# Designing a minibinder for a SET domain-containing protein

The target is a SET domain-containing protein from Clupeocephala.

Target sequence: MADGGCCSKESSRRKLRIIPQHDAEKYIQLQADKPGLREAFVNSHKGRGVFASKPFSKGDFIVEYRGKLLSQDSLSVIETYSETQAAYLFDFQWNGKMWCLDASLEDHSLGRLVNDEHKNPNCKMRTVQVDGIPHLCLFANRDIVPGEELAYDYGDSDWPWRKQV

Starting binder sequence: MSEENAAFWVDENGRLVVREGATVDELVAEMKRRMPGPSKNSLYWKYRLRRAMREAGFSEEEIEEASERLLEHFQRRARRRLQ

All structures here are predicted, and the verdicts on binding are computed from them rather than measured.

## The second helix and the loop leading into it

Binder Tyr44, in the second helix, rests against target Ile78, Tyr81, Ala86 and Leu89 and hydrogen-bonds to the Tyr81 backbone. Binder Arg51 only grazes target Glu79 and Thr80. What does Tyr44Leu/Arg51Thr do?

Prediction: Binding is greatly impaired in the model, so the starting design remains the parent sequence. Leu44 reaches only target Ala86 and Ala87, Thr51 has no stable partner, and the binder shifts, losing hydrogen bonds from its loop. Leucine's shorter reach and missing hydroxyl may be responsible, although the two substitutions are not separated.

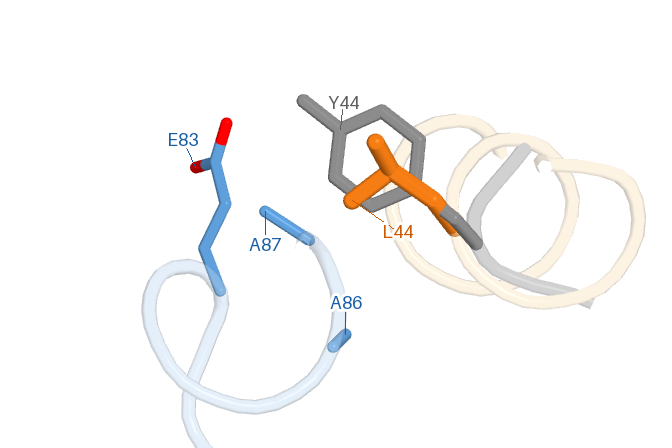
Tyr44Leu near target Glu83, Ala86 and Ala87, with the old binder overlaid on the new pose, the old side chain gray, the new one orange and target residues blue. Each close-up shows one of several predicted models, with close polar atoms joined by dashes; the text follows the consensus of the predictions, so the two can differ.

In the binder's loop, Asn41 hydrogen-bonds to the backbone of target Ala86, while Trp45 of the second helix lies against target Glu83 and Trp161. How does Asn41Leu/Trp45Tyr fare?

Prediction: This pair is expected to impair binding severely and is dropped. The mutant cannot be placed reliably on the target, so no contacts are available to explain the result.

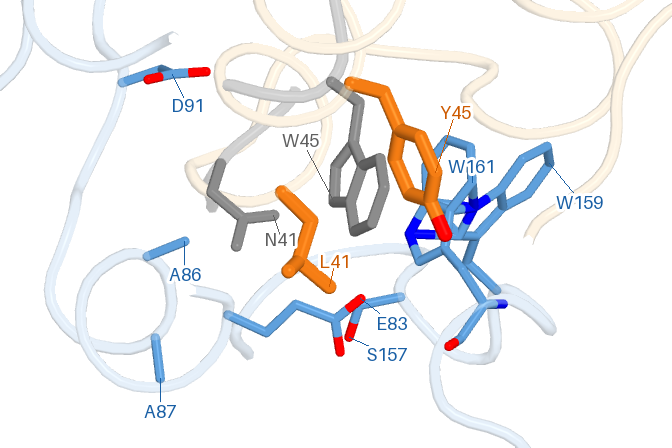
Asn41Leu/Trp45Tyr laid onto the earlier pose, near target Glu83, Ala86 and Trp161.

## The third helix and the surface around target Asp91 and Trp161

Binder Arg79, in the third helix, touches target Gln93 and forms a backbone hydrogen bond to it. What follows from reversing its charge with Arg79Glu?

Prediction: The substitution is predicted to improve binding and joins the parent sequence. Glu79 still touches target Gln93 but lacks the hydrogen bond, so the contacts do not explain the gain. One possibility is that glutamate eases repulsion within this arginine-rich helix.

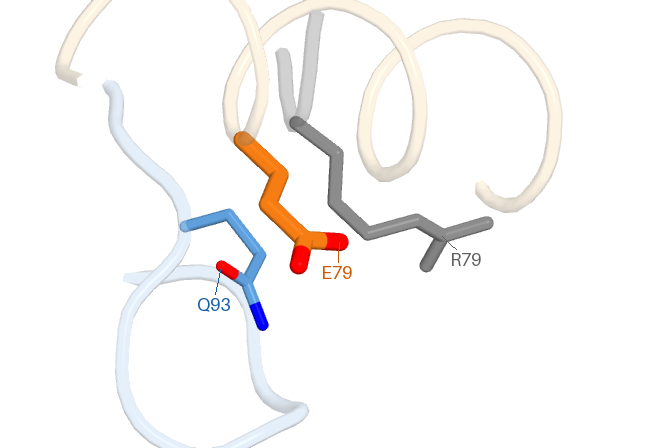
Arg79Glu beside target Gln93.

At the start of the binder's second helix, the backbone of Ser42 hydrogen-bonds to target Asp91. What happens with Ser42Pro?

Prediction: Proline impairs modelled binding, and serine stays. Pro42 contacts target Asp91 and Trp161, but the hydrogen bond disappears and the pose moves, separating binder Phe8, Val10 and Met31 from target Trp161. The likely cause is that proline has no backbone NH to offer a carboxylate.

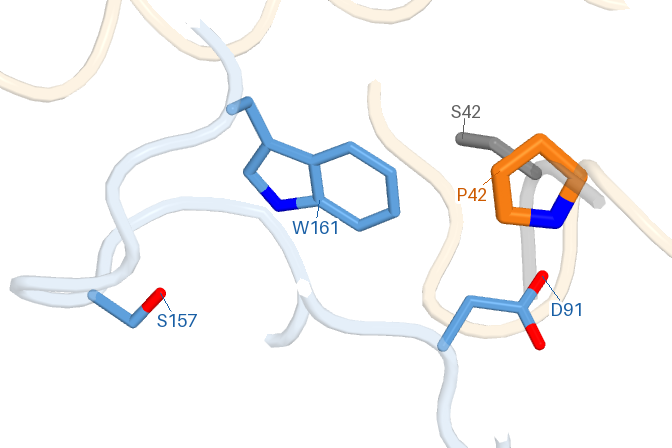
Ser42Pro with target Asp91, Ser157 and Trp161.

Binder Trp45 contacts target Glu83 and Trp161. In the third helix, binder Gln75 touches target Met98 and hydrogen-bonds to the target's Gly96 backbone. What is the effect of Trp45Tyr/Gln75Arg?

Prediction: Together they are predicted to improve binding, and both are carried forward. Tyr45 settles against target Trp159 and Trp161, while Arg75 gives up the hydrogen bond and lies along target Gln93 and Met98. Binder Leu16 gains contact with target Trp161 as binder Met35 loses it. Better packing at either site could account for the gain. Since tyrosine is acceptable here, Asn41Leu becomes the likelier problem in the earlier pair.

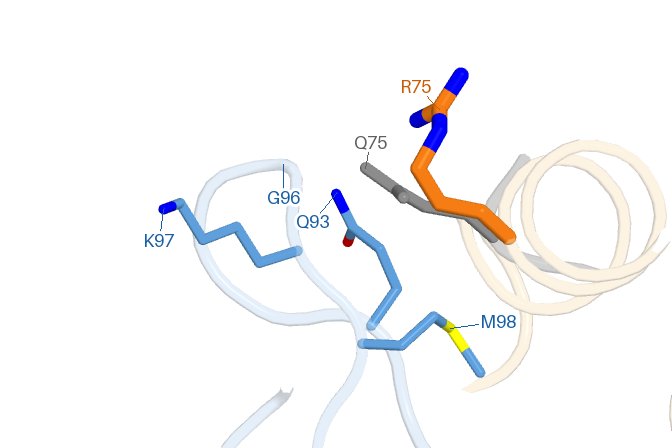
Gln75Arg among target Gln93, Gly96, Lys97 and Met98.

Arg34, in the binder's first helix, touches target Pro160 and hydrogen-bonds to its backbone. Binder Ser42 has its backbone bond to target Asp91. How does Arg34Leu/Ser42Thr compare?

Prediction: Computed binding is impaired, and neither substitution is kept. Leu34 trades its hydrogen bond for added contact with target Trp161, Thr42 adds a side-chain bond to target Asp91, and binder Tyr45 bonds to target Glu83. Losing the arginine's bond may matter, but these mostly richer contacts give no clear explanation.

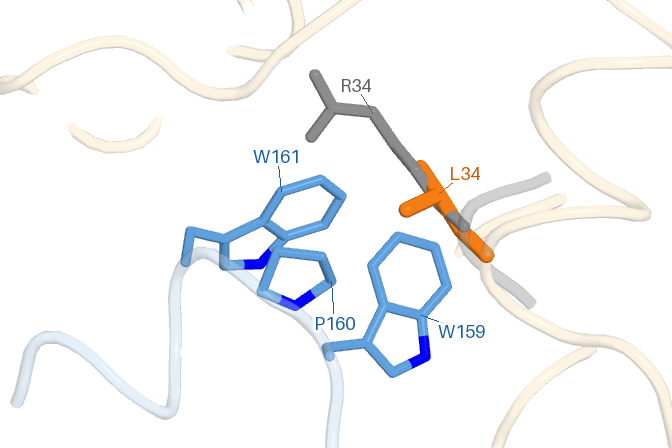
Arg34Leu next to target Trp159, Pro160 and Trp161.

Binder Asn41 bonds to the target's Ala86 backbone, and binder Tyr45 touches target Trp159 and Trp161. Arg81, near the binder's end, contacts target Phe90 and bonds to the backbone of target Tyr154. Where does Asn41Leu/Tyr45Trp/Arg81Leu lead?

Prediction: The trio is expected to impair binding greatly, leaving the parent sequence unchanged. Leu41 just brushes target Ala87, Trp45 retains only target Trp161, and Leu81 makes no lasting contact. Binder Lys40 also loses its bond to target Tyr65. Leucine side chains cannot hydrogen-bond, which plausibly makes them poor partners for exposed target backbone.

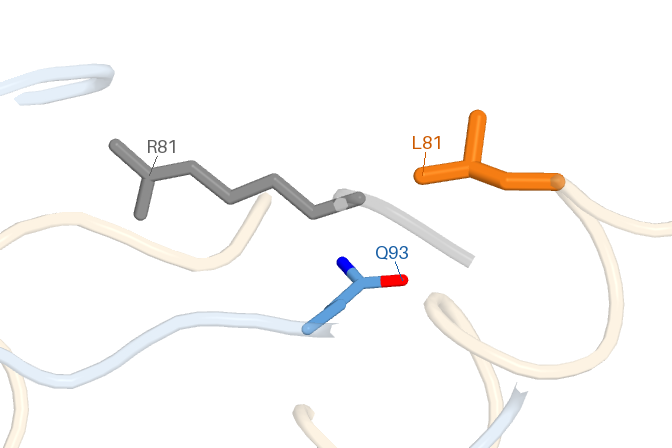
Arg81Leu near target Gln93, with the old binder overlaid on the new pose.

Leu71, in the binder's third helix, leans on target Met98. What does Leu71Tyr change?

Prediction: Modelled binding is about the same, so leucine remains. Tyr71 keeps the Met98 contact, touches target Gln72, and hydrogen-bonds to both Gln72 and the Met98 backbone, while binder Leu16 leaves target Trp161. The new bonds may do little more than replace bonds to water.

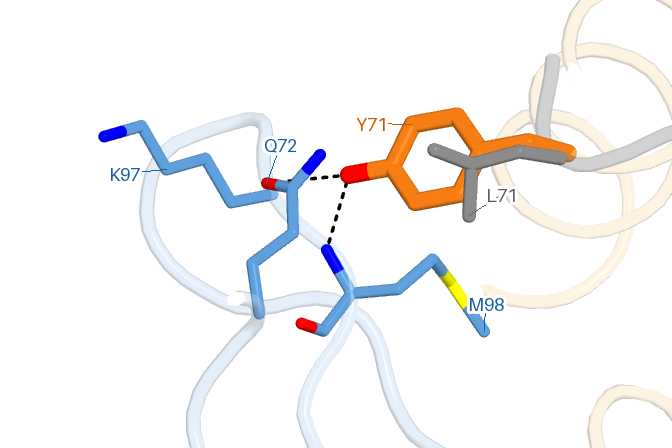
Leu71Tyr with target Gln72, Lys97 and Met98.

## The loop along target Tyr154 and Asp156

The backbone of binder Gly37 hydrogen-bonds to target Asp156. What happens when Gly37Lys puts a positive side chain in this part of the loop?

Prediction: Lysine is predicted to impair binding and is not retained. Lys37 hardly meets target Asp156, the backbone bond is gone, and binder Lys40 loses target Tyr65. Glycine may permit a loop shape that lysine disfavors, and a nearby opposite charge does not guarantee a salt bridge.

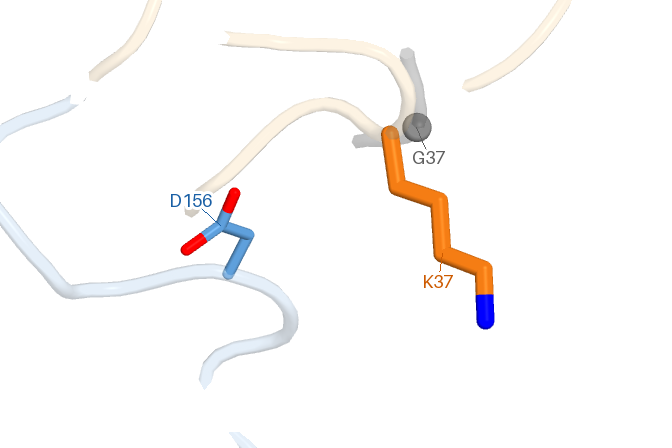
Gly37Lys beside target Asp156.

Binder Lys40 lies among target Tyr65, Phe90 and Tyr154, hydrogen-bonding to Tyr65 and to the target backbone at Ala87, Asp91 and Tyr154. Its neighbor Asn41 bonds to the backbone of target Ala86. How does Lys40Arg/Asn41Leu turn out?

Prediction: The model shows sharply impaired binding, and the mutant is set aside. Arg40 gains a bond to target Tyr152 but loses the one to Asp91, and Leu41 moves against target Tyr154 and Trp161. The pose shifts, breaking the backbone pairing of binder Pro38 with target Asp156. Disrupted loop alignment is a plausible cause, though arginine cannot be judged apart from Asn41Leu.

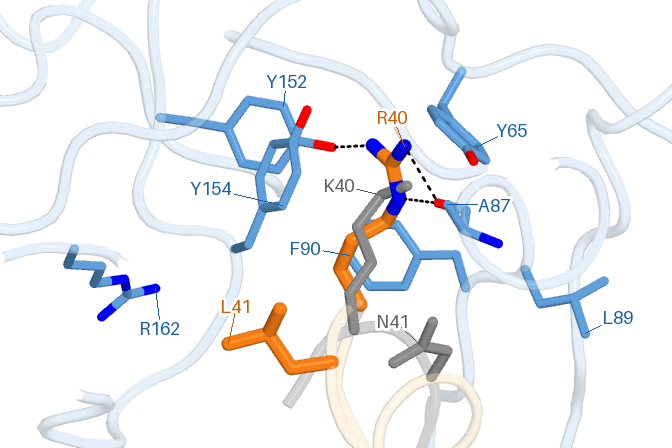
Lys40Arg/Asn41Leu among target Tyr65, Ala87, Phe90, Tyr152 and Tyr154.

## The helical face beside target Leu75 and Met98

Leu43, in the binder's second helix, nestles against target Leu75, Asp91 and Met98, with a backbone bond to Asp91. Binder Glu79 touches target Gln93. What comes of Leu43Lys/Glu79Trp?

Prediction: A severe impairment of binding is expected, so both are discarded. No dependable bound arrangement emerges. Placing a charge against the target's leucine and methionine could be costly, but the tryptophan may also contribute.

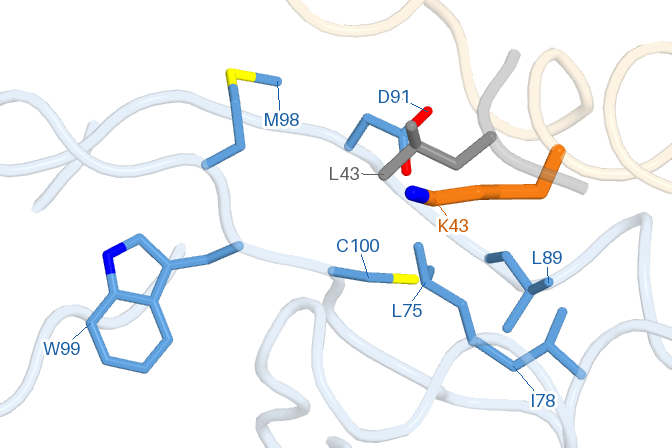
Leu43Lys amid target Leu75, Ile78, Leu89, Asp91 and Met98.

Binder Glu12 sits in a loop with no regular target contact, and Leu16, on the binder's second strand, touches target Trp161. Binder Tyr44 now contacts target Tyr81, Glu83 and Ala86, still bonding to the Tyr81 backbone. What does Glu12Tyr/Leu16Tyr/Tyr44Met do?

Prediction: It is predicted to impair binding heavily and is not adopted. The binder's placement is too uncertain to read contacts from. Both mutants that replace Tyr44 fare badly, suggesting a role for its ring and hydroxyl, although each carries other substitutions.

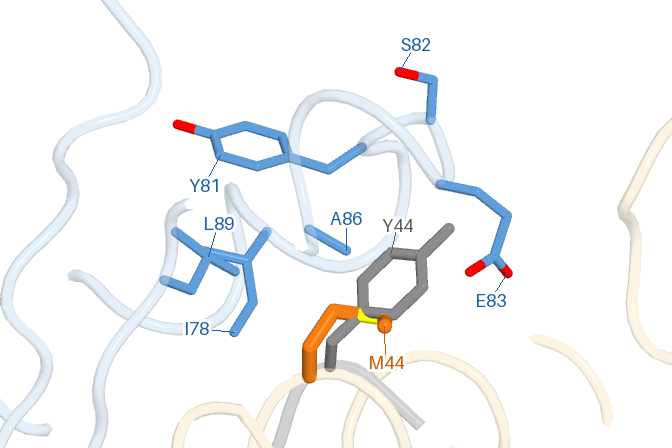
Tyr44Met near target Ile78, Tyr81, Glu83 and Ala86.

Binder Leu43 contacts target Leu75, Asp91 and Met98, and Arg54, farther along the same helix, forms a salt bridge with target Glu79. What is the result of Leu43Tyr/Arg54Pro?

Prediction: Modelled binding is greatly impaired, and the parent sequence stands. Tyr43 preserves leucine's contacts, but Pro54 has no steady partner, and binder Arg75 and Ala78 come away from target Met98. Proline removes the salt bridge and may distort the helix, while the bulkier tyrosine could crowd the third helix.

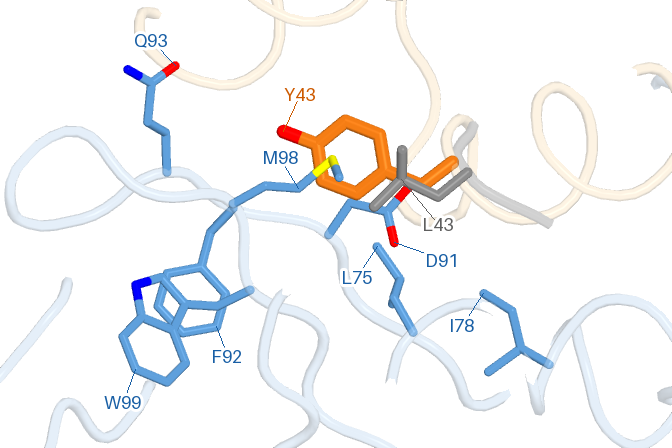
Leu43Tyr with target Leu75, Asp91 and Met98.

## The loop near target Phe90 and the adjoining helix

In the binder's loop, Met35 grazes target Asp156, Pro38 pairs with it backbone to backbone, and Ser39 rests against it. How does Met35Phe/Pro38Phe/Ser39Ala compare?

Prediction: These substitutions are expected to improve binding, and all three enter the parent sequence. Phe38 keeps the backbone pairing and adds contact with target Phe90 and Tyr154. Phe35 and Ala39 meet target Ser157, and binder Arg81 leaves target Phe90 and forms a salt bridge with target Asp153. Covering aromatic target residues with another ring is an attractive explanation, but no single substitution can take the credit.

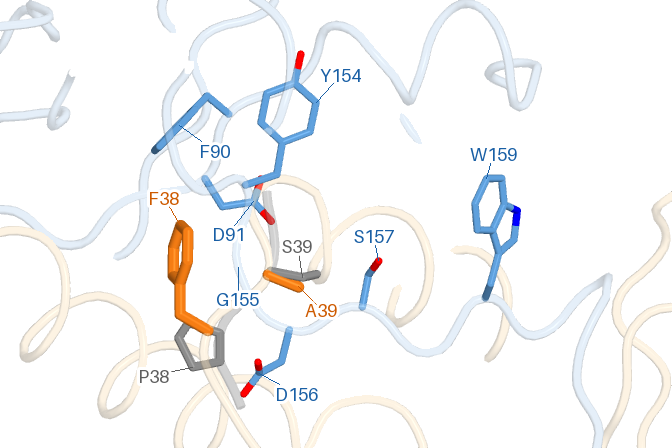
Pro38Phe/Ser39Ala near target Phe90, Tyr154, Asp156 and Ser157.

On the binder's second helix, Arg48 has no persistent target contact, whereas Arg54 pairs with target Glu79. What follows from Arg48Val/Arg54Glu?

Prediction: The pair strongly impairs computed binding, so both arginines stay. The model finds no trustworthy pose. Glu54 would face a like charge in place of a salt-bridge partner, and losing both arginines probably suits this acidic part of the target poorly.

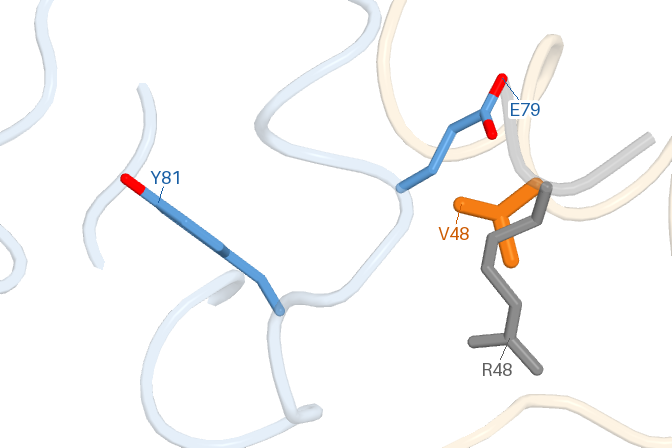
Arg48Val near target Glu79 and Tyr81.

Binder Phe38 covers target Phe90 and Tyr154 and pairs with the backbone of target Asp156, while binder Ala39 touches target Ser157. What happens with Phe38Pro/Ala39Pro?

Prediction: Binding is predicted to be greatly impaired, and the prolines are rejected. Both merely skim the target, and binder Arg81 loses its bonds to target Asp153. Earlier parent sequences made the backbone pairing with Pro38, so its loss here may reflect Pro39 or the stiffness of consecutive prolines, compounding the removal of the aromatic ring.

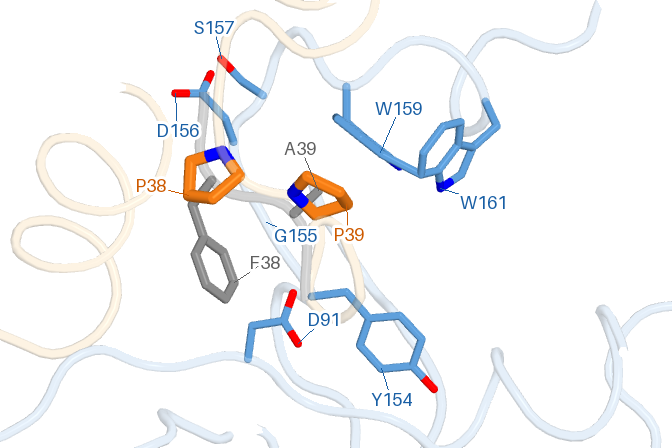
Phe38Pro/Ala39Pro alongside target Asp91, Tyr154, Gly155, Asp156 and Trp161.

Val10, on the binder's first strand, touches target Trp161, and binder Ser42 bonds through its backbone to target Asp91. How does Val10Phe/Ser42His fare?

Prediction: Expected binding is essentially unchanged, and the parent sequence is kept. Phe10 has no consistent target contact, while His42 retains the backbone bond and also rests against target Asp91. Binder Tyr45 gains a bond to target Glu83, but binder Phe38 and Leu43 each lose some packing. These effects may cancel, and histidine, unlike proline, still has a backbone NH.

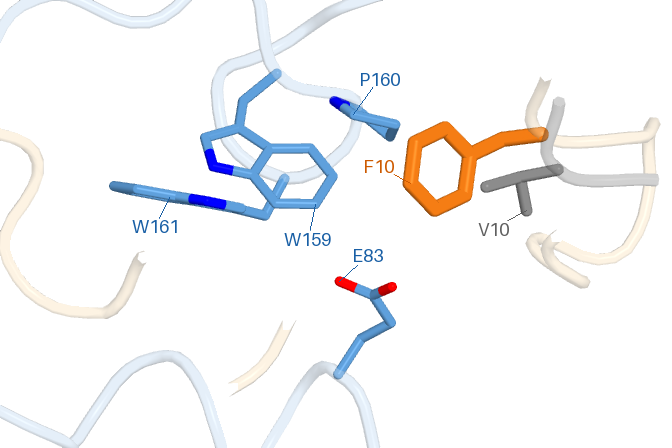
Val10Phe with target Glu83, Trp159, Pro160 and Trp161.

Binder Leu43 and Leu71 both touch target Met98, with Leu43 also engaging target Leu75 and Asp91. What is the effect of Leu43His/Leu71Tyr?

Prediction: This mutant is predicted to impair binding severely and is not taken forward. It has no reliable position on the target. Because Leu71Tyr alone is neutral in an earlier parent sequence, Leu43His is the likelier cause, perhaps because its polar ring suits a largely hydrophobic site poorly.

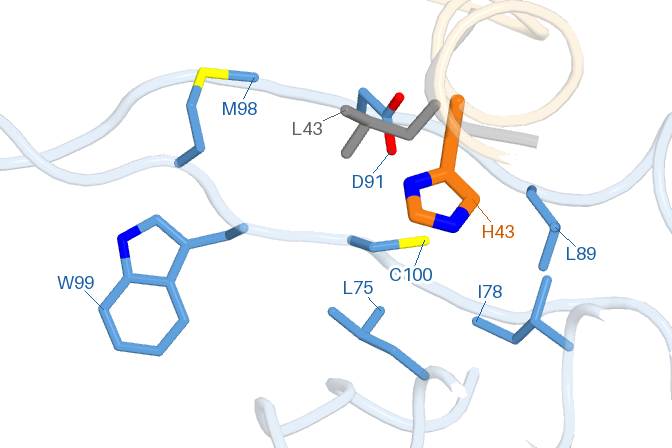
Leu43His amid target Leu75, Ile78, Leu89, Asp91 and Met98.

## The whole interface

The best design carries Met35Phe/Pro38Phe/Ser39Ala/Trp45Tyr/Gln75Arg/Arg79Glu. It is predicted to bind far better than the starting design, and its interface is modelled with confidence.

Final binder sequence: MSEENAAFWVDENGRLVVREGATVDELVAEMKRRFPGFAKNSLYYKYRLRRAMREAGFSEEEIEEASERLLEHFRRRAERRLQ

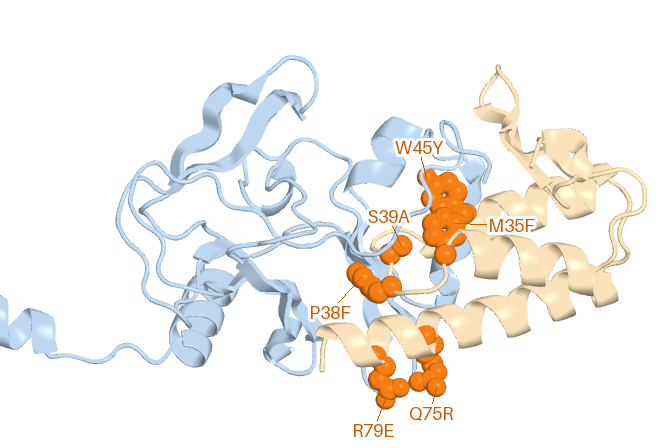
The final complex, with the target pale blue, the binder pale orange and side chains that differ from the start shown as orange spheres.

The predictions favor a binder loop that hydrogen-bonds to the target's backbone. That means flexible glycine at binder position 37, lysine at 40 reaching past target Phe90 and Tyr154, and polar asparagine at 41 facing target Ala86. Phenylalanines at 35 and 38 with a small alanine at 39 are favored as a group.

In the binder's second helix, the models prefer a free backbone NH at 42 for target Asp91, hydrophobic leucine at 43, tyrosine at 44 for both packing and hydrogen bonding, and positive arginine at 54 opposite target Glu79. Binder Tyr45 and Arg75 are favored together, the ring against target Trp161 and the long side chain along target Gln93 and Met98. Glutamate at binder position 79 is the only gain shown in isolation.

The predictions argue against proline at binder position 42 and lysine at 37. With less certainty about each individual substitution, since they come in combinations, they also disfavor proline at 39 or 54, leucine at 41, charged or polar side chains at 43, nonaromatic ones at 44, and a negative charge at 54.